Designing a nanobody against a DUF4258 protein

The target is a DUF4258 domain-containing protein from Candidatus Woesebacteria.

Target sequence: MERNYGGVIWTNHALERLNQRNITQRDAWATFQHPDQSRYAKTKGTWIFYKTYGNEKYEVVGKKNERGEWIIMTVWSRPVYGEERKAVVHVPFWLKILRKIFGVR

Starting nanobody, numbered sequentially along its chain: QVKLEESGGGLVQAGGSLRLSCAASGSILGIYDMGWFRQAPGKEREFVADINWDTGSTYYADSVKGRFTIYRDNYKNTVYLQMNSLKPEDTAVYYCNAFDVSDANQYWGQGTQVTVSS

Co-folded model of the target and the binder:
């Protein structure tokens, strides 16, 4: 029962995404609590918190309910090409996605 | 409410290809991601792939990486699953899924049968 973890509420969708991506709830919570950066998506009314772990960048989507409680709505991950990226400038985001699709991390 | 309608399933020989479609309609502005799950007889439903509705980021189950491609038409509310190099193990009912951040709900299509003969 991890719907209540780290003082915030987690949707079943968020928990499923953690499992599918092999992301620990602790690391997703740390992304929420101590992000490298964050932004507010005004159109959807959500906050998005980012944190890099190794070669993956985690994206945690949260929203406050009317009681002021945080709800973790969903989780995403993206590849990050650390030192390996020095030779590739302006790689389009969709090309990075295609590399991941074909098993290149 | 979001309504999802799958199409494109059918019977195909091993090594063949199919493209599944999932059309989203209704109140779609809150959709954050969409994806595909599948369920074979006697097995639990399993994740196949998903796509971030706004950014185009994708994620794949290991069992389908390199064979399946999920994508969205930029001008349609439709997500596709291109399935190549199909195997008998891919035989299942494929379900479209969407997550709406406005109500924190998942939405599911009715499923489309994919059968891969050896």
């Amino acid at each position: 029962m991890e719907r209540n973890y780290g003082g915030v509420i987690w949707t079943n969708h968020a928990l499923e995404r953690l499992n599918q991506r092999n992301i620990t709830q602790r690391d997703a919570w740390a992304t929420f609590q101590h992000p490298d950066q964050s932004r507010y998506a005004k159109t959807k009314g959500t906050w998005i918190f980012y944190k890099t772990y190794g070669n993956e960048k985690y994206e945690v989507v949260g929203k406050k309910n009317e009681r002021g409680e945080w709800i973790i709505m969903t989780v995403w991950s993206r590849p990050v090409y650390g030192e390996e990226r020095k030779a590739v400038v302006h790689v389009p985001f969709w090309l990075k996605i295609l590399r991941k699709i074909f098993g290149v991390r | 409410q979001v309504k999802l309608e799958e199409s494109g399933g059918g019977l195909v020989q091993a090594g063949g290809s199919l493209r599944l479609s999932c059309a989203a309609s209704g109140s779609i502005l809150g959709i954050y991601d969409m994806g595909w799950f599948r369920q074979a007889p006697g097995k639990e439903r399993e994740f196949v792939a998903d796509i971030n509705w706004d950014t185009g980021s994708t994620y794949y189950a290991d069992s389908v990486k390199g064979r399946f491609t999920i994508y969205r038409d930029n001008y349609k509310n439709t997500v596709y699953l291109q399935m190549n190099s199909l195997k008998p193990e891919d035989t299942a009912v494929y379900y479209c899924n969407a997550f709406d951040v406005s109500d924190a709900n998942q939405y599911w299509g009715q499923g489309t049968q994919v059968t891969v003969s050896s």

All structures and effects on binding described here are computed rather than measured.

What happens when the binder takes Y32->I in CDR1 and T55->S in CDR2?

Result: Predicted binding is improved, and this variant becomes the working design. Isoleucine keeps tyrosine's contacts with target K44, V61 and T74 but gives up W76 and a hydrogen bond to E59. Position 55 has no lasting contact either way. Added packing by binder D33 against target H13 and T74 may help, though neither replacement can be credited alone.

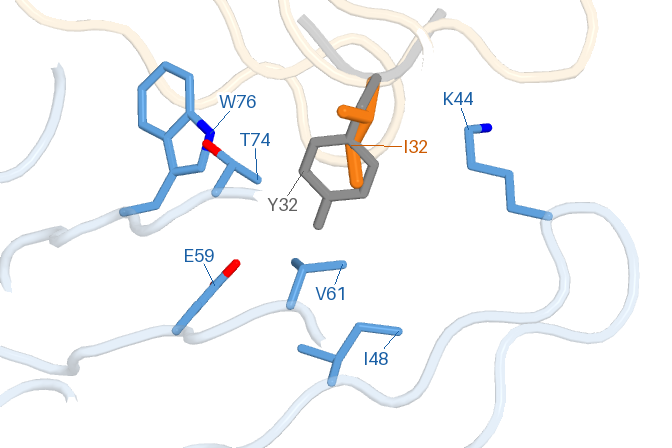
Y32->I near target K44, E59, V61 and T74, with the old side chain gray, the new one orange and target residues blue. Dashes in these pictures mark polar contacts in a single prediction; only those that persist from model to model count as bonds in the text.

Does lengthening an acid in CDR1, D33->E, matter?

Result: Predicted binding is essentially unchanged, so D33 stays. Both acids hydrogen-bond to target H13, T74 and W76. Glutamate adds a salt bridge to target R17, perhaps offset by the loss of one between binder D54 and target K44.

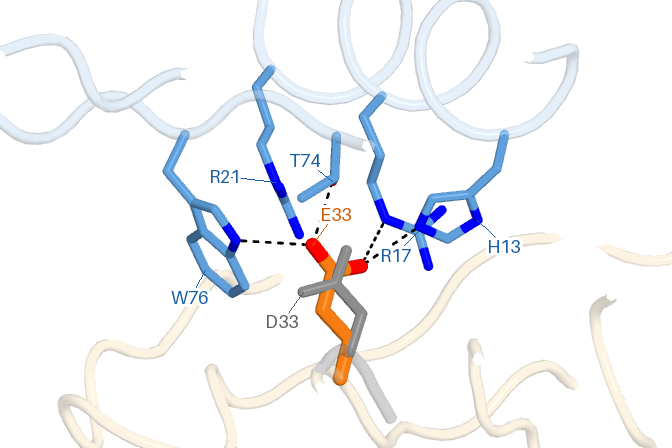
D33->E beside target H13, R17, T74 and W76.

What about D33->L together with F99->V and V101->Y in CDR3?

Result: The combination is computed to be strongly unfavorable, and the binder cannot be placed reliably. Leucine cannot reproduce the acid's hydrogen bonds, valine offers less surface to target H13 and M73, and tyrosine may crowd target K44 and T46. Any of these could be responsible.

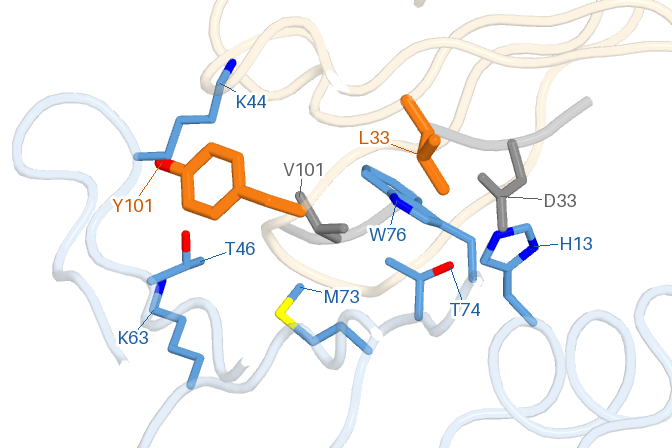
V101->Y and D33->L with target H13, K44, M73 and W76.

How do I51->L and D54->W in CDR2 fare alongside Q106->T in CDR3?

Result: Predicted binding is greatly reduced. Tryptophan trades a salt bridge with target K44 for packing against R39, A41 and I48. The shorter threonine loses a hydrogen bond to target E16 and most contact with H13. Position 51 remains marginal, so the lost polar contacts are plausible causes.

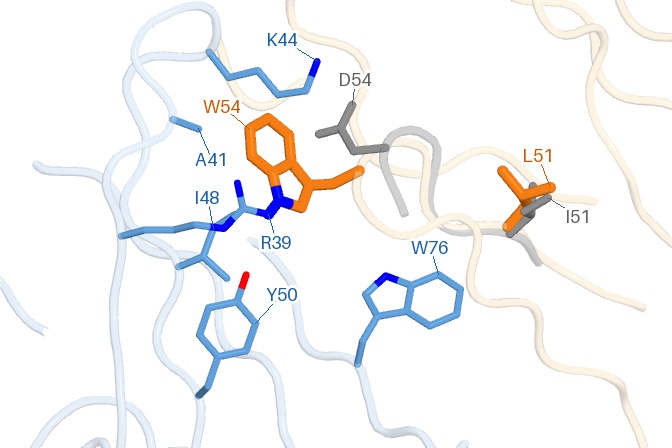
D54->W and I51->L with target R39, K44, I48 and W76.

Suppose I32->Y is combined with D33->G and Q106->G. What follows?

Result: This variant is computed to be highly unfavorable. Tyrosine regains its hydrogen bond to target E59, but the glycines remove the side chains that bonded to target H13, T74, W76 and E16. Those losses probably outweigh anything the ring restores.

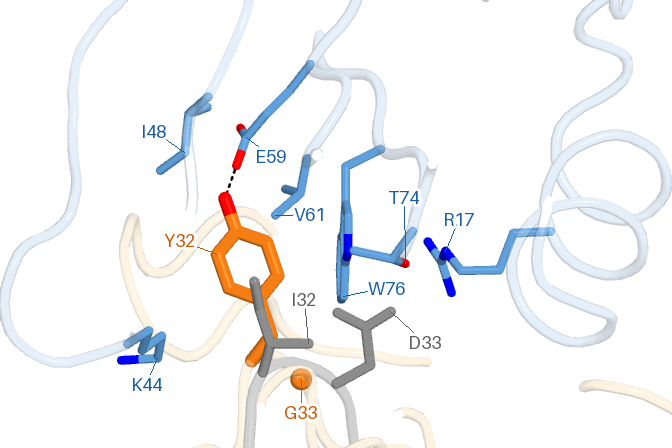
I32->Y and D33->G among target E59, V61, T74 and W76.

What do the polar replacements I31->N, D33->S and D54->E do?

Result: Predicted binding is sharply reduced, with no dependable model of the complex. In the working design, the backbone of I31 and the acid of D54 engage target K44. Serine may also be too short for the hydrogen bonds of D33, but the effects cannot be separated.

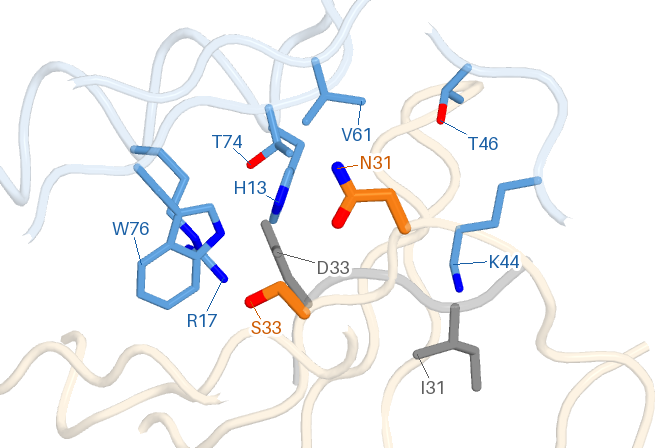
D33->S and I31->N, laid onto the earlier design's pose, near target H13, K44, T74 and W76.

And D50->G in CDR2, with F99->S and S102->V in CDR3?

Result: The set is computed to be very unfavorable, and the binder's placement is uncertain. Glycine removes the acid that paired with target R17 and R21, and serine removes the ring that lay against target T11, H13 and M73. These seem likelier causes than replacing S102, which only grazed target K63.

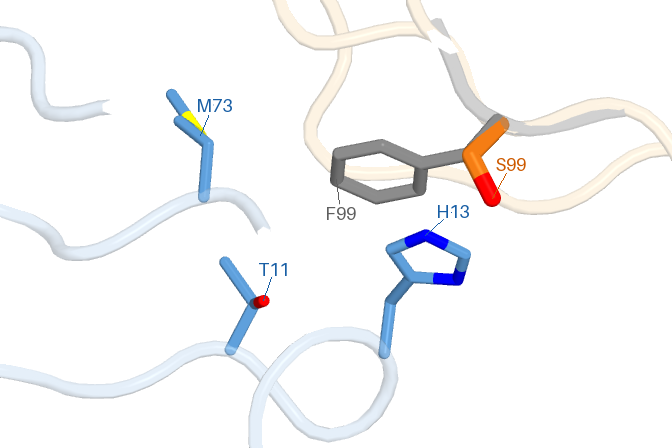
F99->S, laid onto the earlier design's pose, beside target T11, H13 and M73.

What if I32->Y and D33->E come together, joined by A104->G in CDR3?

Result: Predicted binding is improved, and all three enter the working design. Tyrosine reaches target I48 and hydrogen-bonds to E59, while glutamate keeps the acid's hydrogen bonds and pairs with target R17. Glycine largely releases target M73, and binder D54 switches its salt bridge from target K44 to R39. Since D33->E alone was neutral, the gain seems to need one or both of its companions.

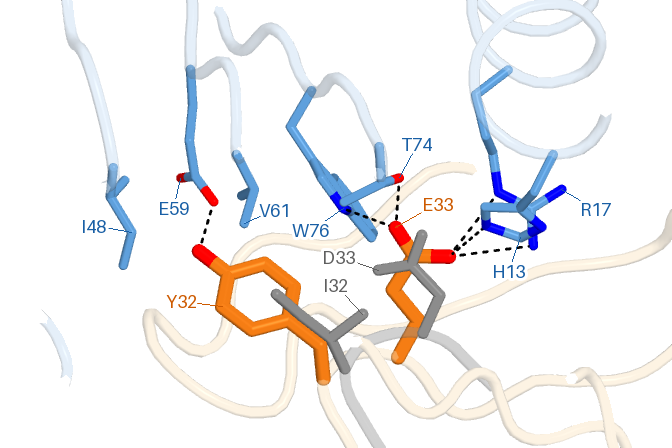
D33->E and I32->Y with target H13, R17, I48, E59 and W76.

What is the effect of removing a CDR2 hydroxyl with S57->A?

Result: Predicted binding is about the same, and S57 is retained. Serine rests against target W76, whereas alanine only brushes W76 and R78, suggesting that this contact contributes little.

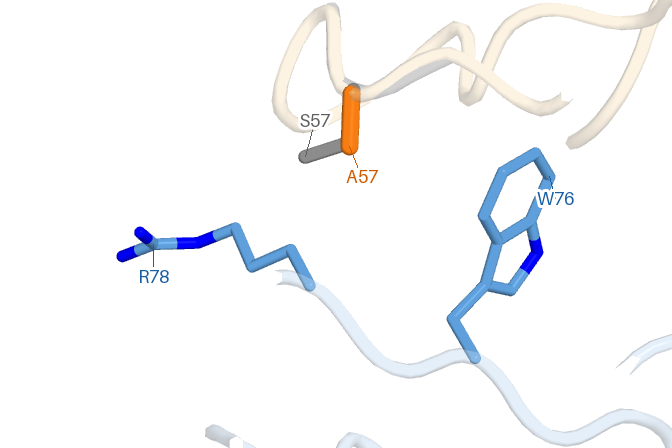
S57->A beside target W76 and R78.

How does CDR3 respond to S102->G and G104->R?

Result: The pair is computed to be strongly unfavorable. Position 102 loses its hydrogen bonds with target K63 and the backbone of K44. Arginine contacts target M73, but brings positive charge toward a lysine-bearing surface. Either that charge or a looser loop could explain the drop.

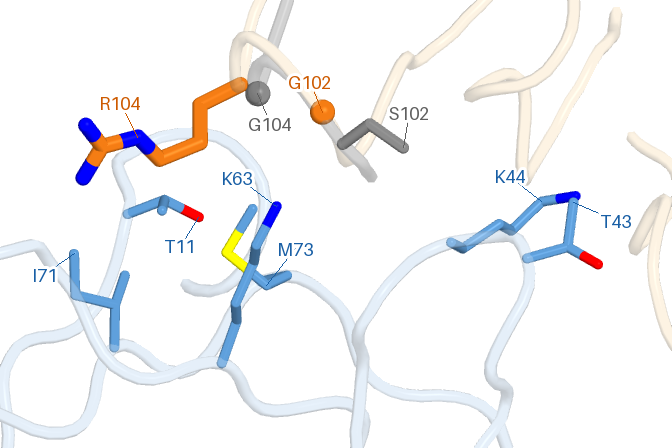
G104->R and S102->G near target K44, K63 and M73.

Where do Y32->L, D54->Q and V101->F lead?

Result: Predicted binding is much reduced, and no trustworthy arrangement emerges. Leucine lacks the hydroxyl for target E59, glutamine lacks the charge for target R39, and phenylalanine may be too bulky beside target K44 and T46.

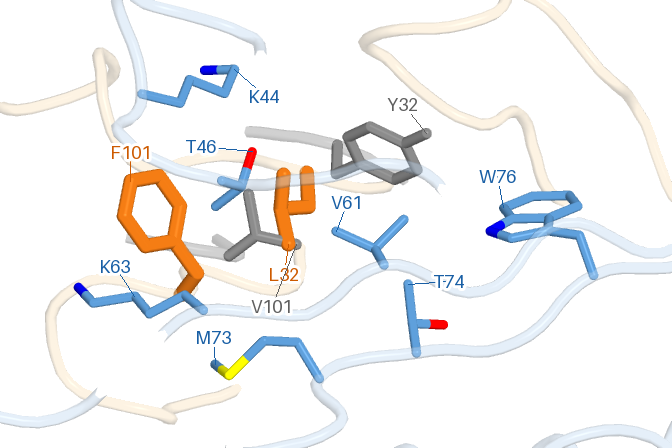
Y32->L and V101->F among target K44, T46, V61 and M73.

What comes of G30->S and E33->Y in CDR1, plus N52->L in CDR2?

Result: They are computed to be highly unfavorable, and the binder shifts on the target. Tyrosine still hydrogen-bonds to target H13 but loses the bonds to T74 and W76 and the salt bridge to R17. Leucine stays against target W76 without asparagine's bond to E59. Position 30 remains peripheral, so the broken polar network is the likely cause.

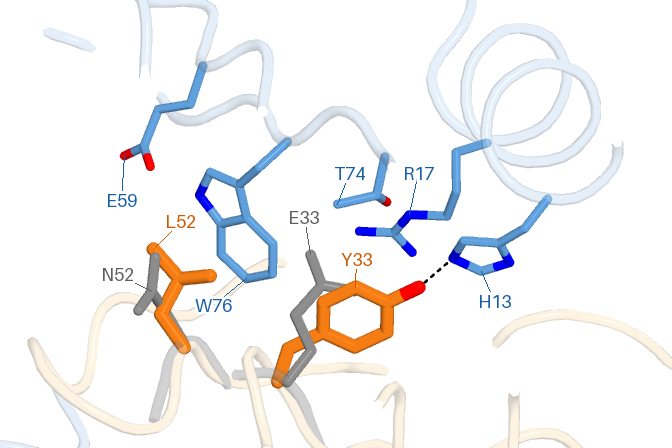
E33->Y and N52->L, with the old binder laid onto the new pose, near target H13, R17, E59 and W76.

How about E33->W with N52->T?

Result: Predicted binding is steeply reduced, and the modelled complex is too uncertain to interpret. A bulky, neutral indole probably suits the site by target H13 and R17 poorly, and threonine may not reach target E59.

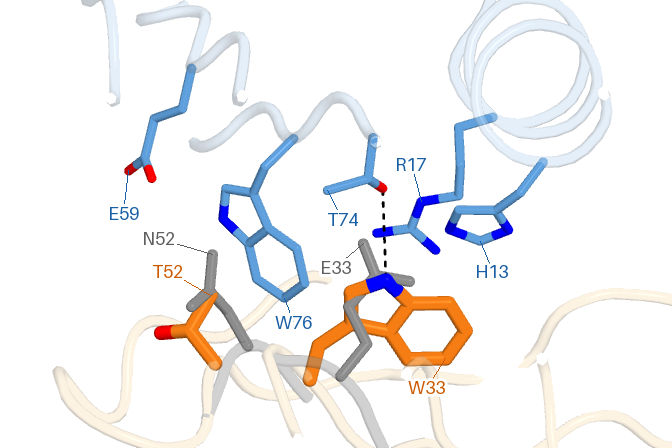
E33->W and N52->T with target H13, R17, E59 and W76.

What happens with an amide and a branched hydrocarbon, E33->N and F99->L?

Result: This pairing is computed to be very unfavorable. Asparagine touches target W76 but makes neither glutamate's hydrogen bonds nor its salt bridge, and leucine keeps target H13 and T74 but loses M73. Polarity alone may be insufficient at 33, although the missing ring could share the blame.

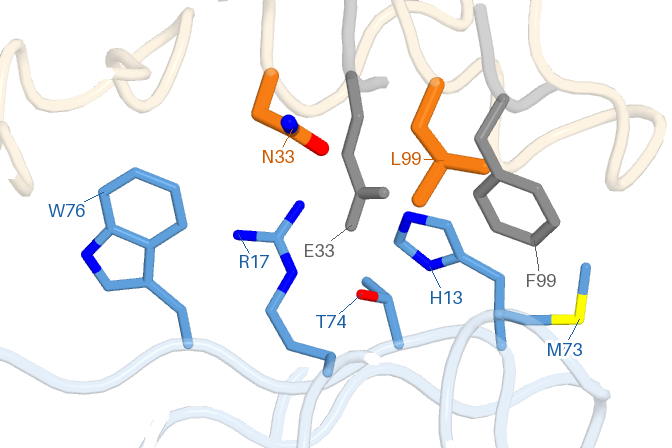
E33->N and F99->L near target H13, R17, M73 and W76.

What does a positive charge in CDR1, Y32->R, do?

Result: Predicted binding is greatly reduced. Arginine still lies against target K44 and V61, but loses I48, T74 and the hydrogen bond to E59. It also sits close to target R39, so repulsion probably compounds the poorer packing.

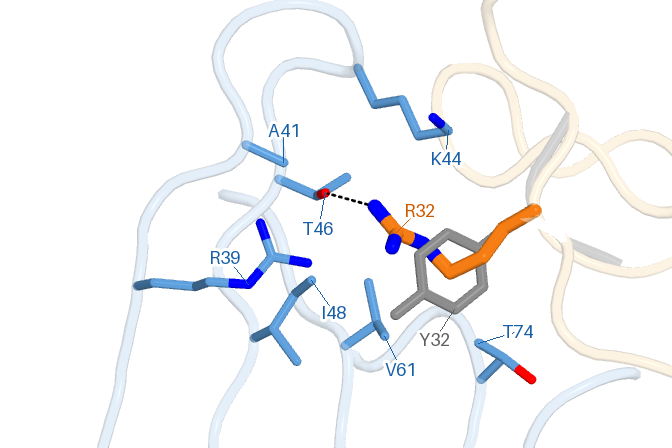
Y32->R among target R39, K44, I48 and V61.

And a positive charge in CDR3, F99->K?

Result: The replacement is computed to be strongly unfavorable. Lysine retains contact with target H13 but not M73 or T74, and binder Y32 loses its hydrogen bond to target E59. This patch appears to prefer a broad, nonpolar ring to a flexible, charged chain.

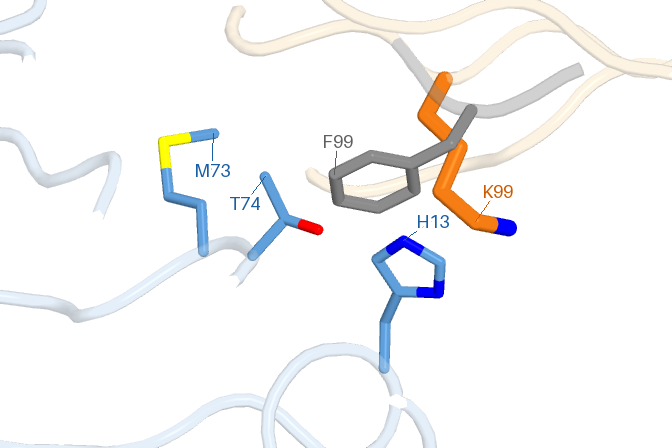
F99->K beside target H13, M73 and T74.

How does CDR2 take I51->Y and Y59->E?

Result: Predicted binding is roughly unchanged, and neither is kept. Position 51 still only skims target W76. Glutamate adds a salt bridge with target R21, but binder D54 now lies near the like-charged target E59, which may cancel any benefit.

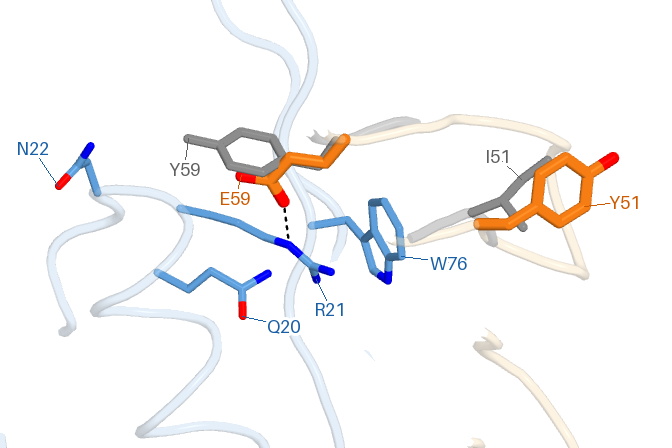
Y59->E and I51->Y near target Q20, R21 and W76.

What follows from a smaller hydrophobic side chain in CDR2, W53->L?

Result: The replacement is computed to be favorable and joins the working design. Neither side chain touches the target consistently. Binder V101 gains contact with target M73, while binder D54 approaches the like-charged target E59. Both shifts also occurred in the preceding, neutral variant, so the contacts do not explain the gain.

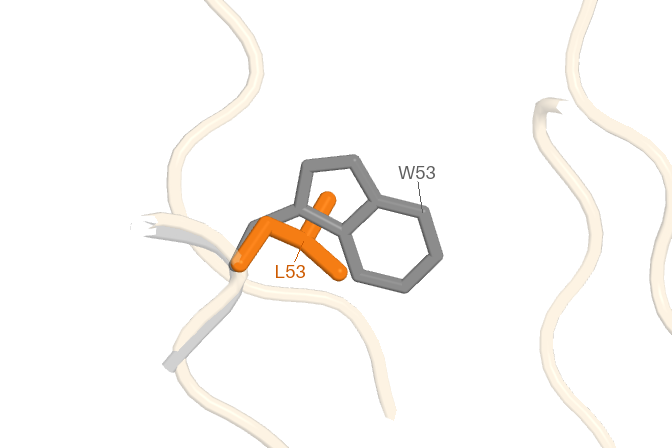
W53->L, with no target residue close enough to be drawn.

This working design is the best overall, with predicted binding greatly improved over the start. It carries D33->E, W53->L, T55->S and A104->G, with tyrosine restored at 32.

Final sequence: QVKLEESGGGLVQAGGSLRLSCAASGSILGIYEMGWFRQAPGKEREFVADINLDSGSTYYADSVKGRFTIYRDNYKNTVYLQMNSLKPEDTAVYYCNAFDVSDGNQYWGQGTQVTVSS

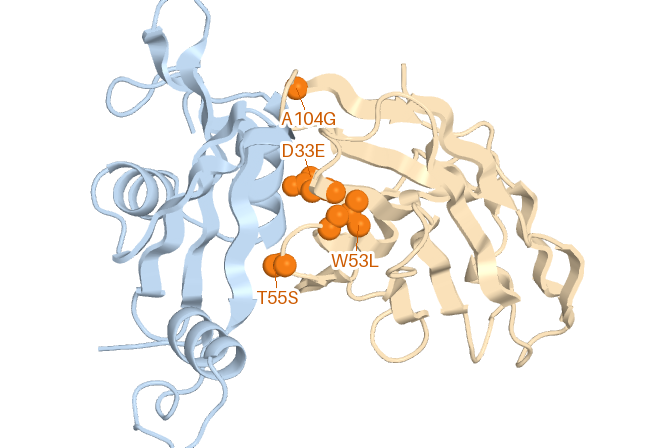
The final complex, with the target pale blue, the binder pale orange and side chains that differ from the start as orange spheres.

What, then, does this target want? The predictions favor an acid at binder position 33, hydrogen-bonding to target H13, T74 and W76 and ideally pairing with R17. Every variant without it fares much worse, though always alongside other replacements. They also favor phenylalanine at 99 against target H13 and M73, and an uncharged packing residue at 32 against target K44, V61 and T74, where isoleucine serves and tyrosine adds a bond to E59.

Around this core, with less direct evidence, the favored binder pairs D50 with target R17 and R21, D54 with target R39, and N52 with target E59. Its compact V101 and S102 lie by target K44, and Q106 bonds to target H13. Positions 51, 57 and 59 appear more tolerant, and leucine is preferred to tryptophan at 53. The predictions argue against positive charge at 32 or 99, and against combinations that strip out the acids and hydrogen bonds or add bulk at 101 or 104.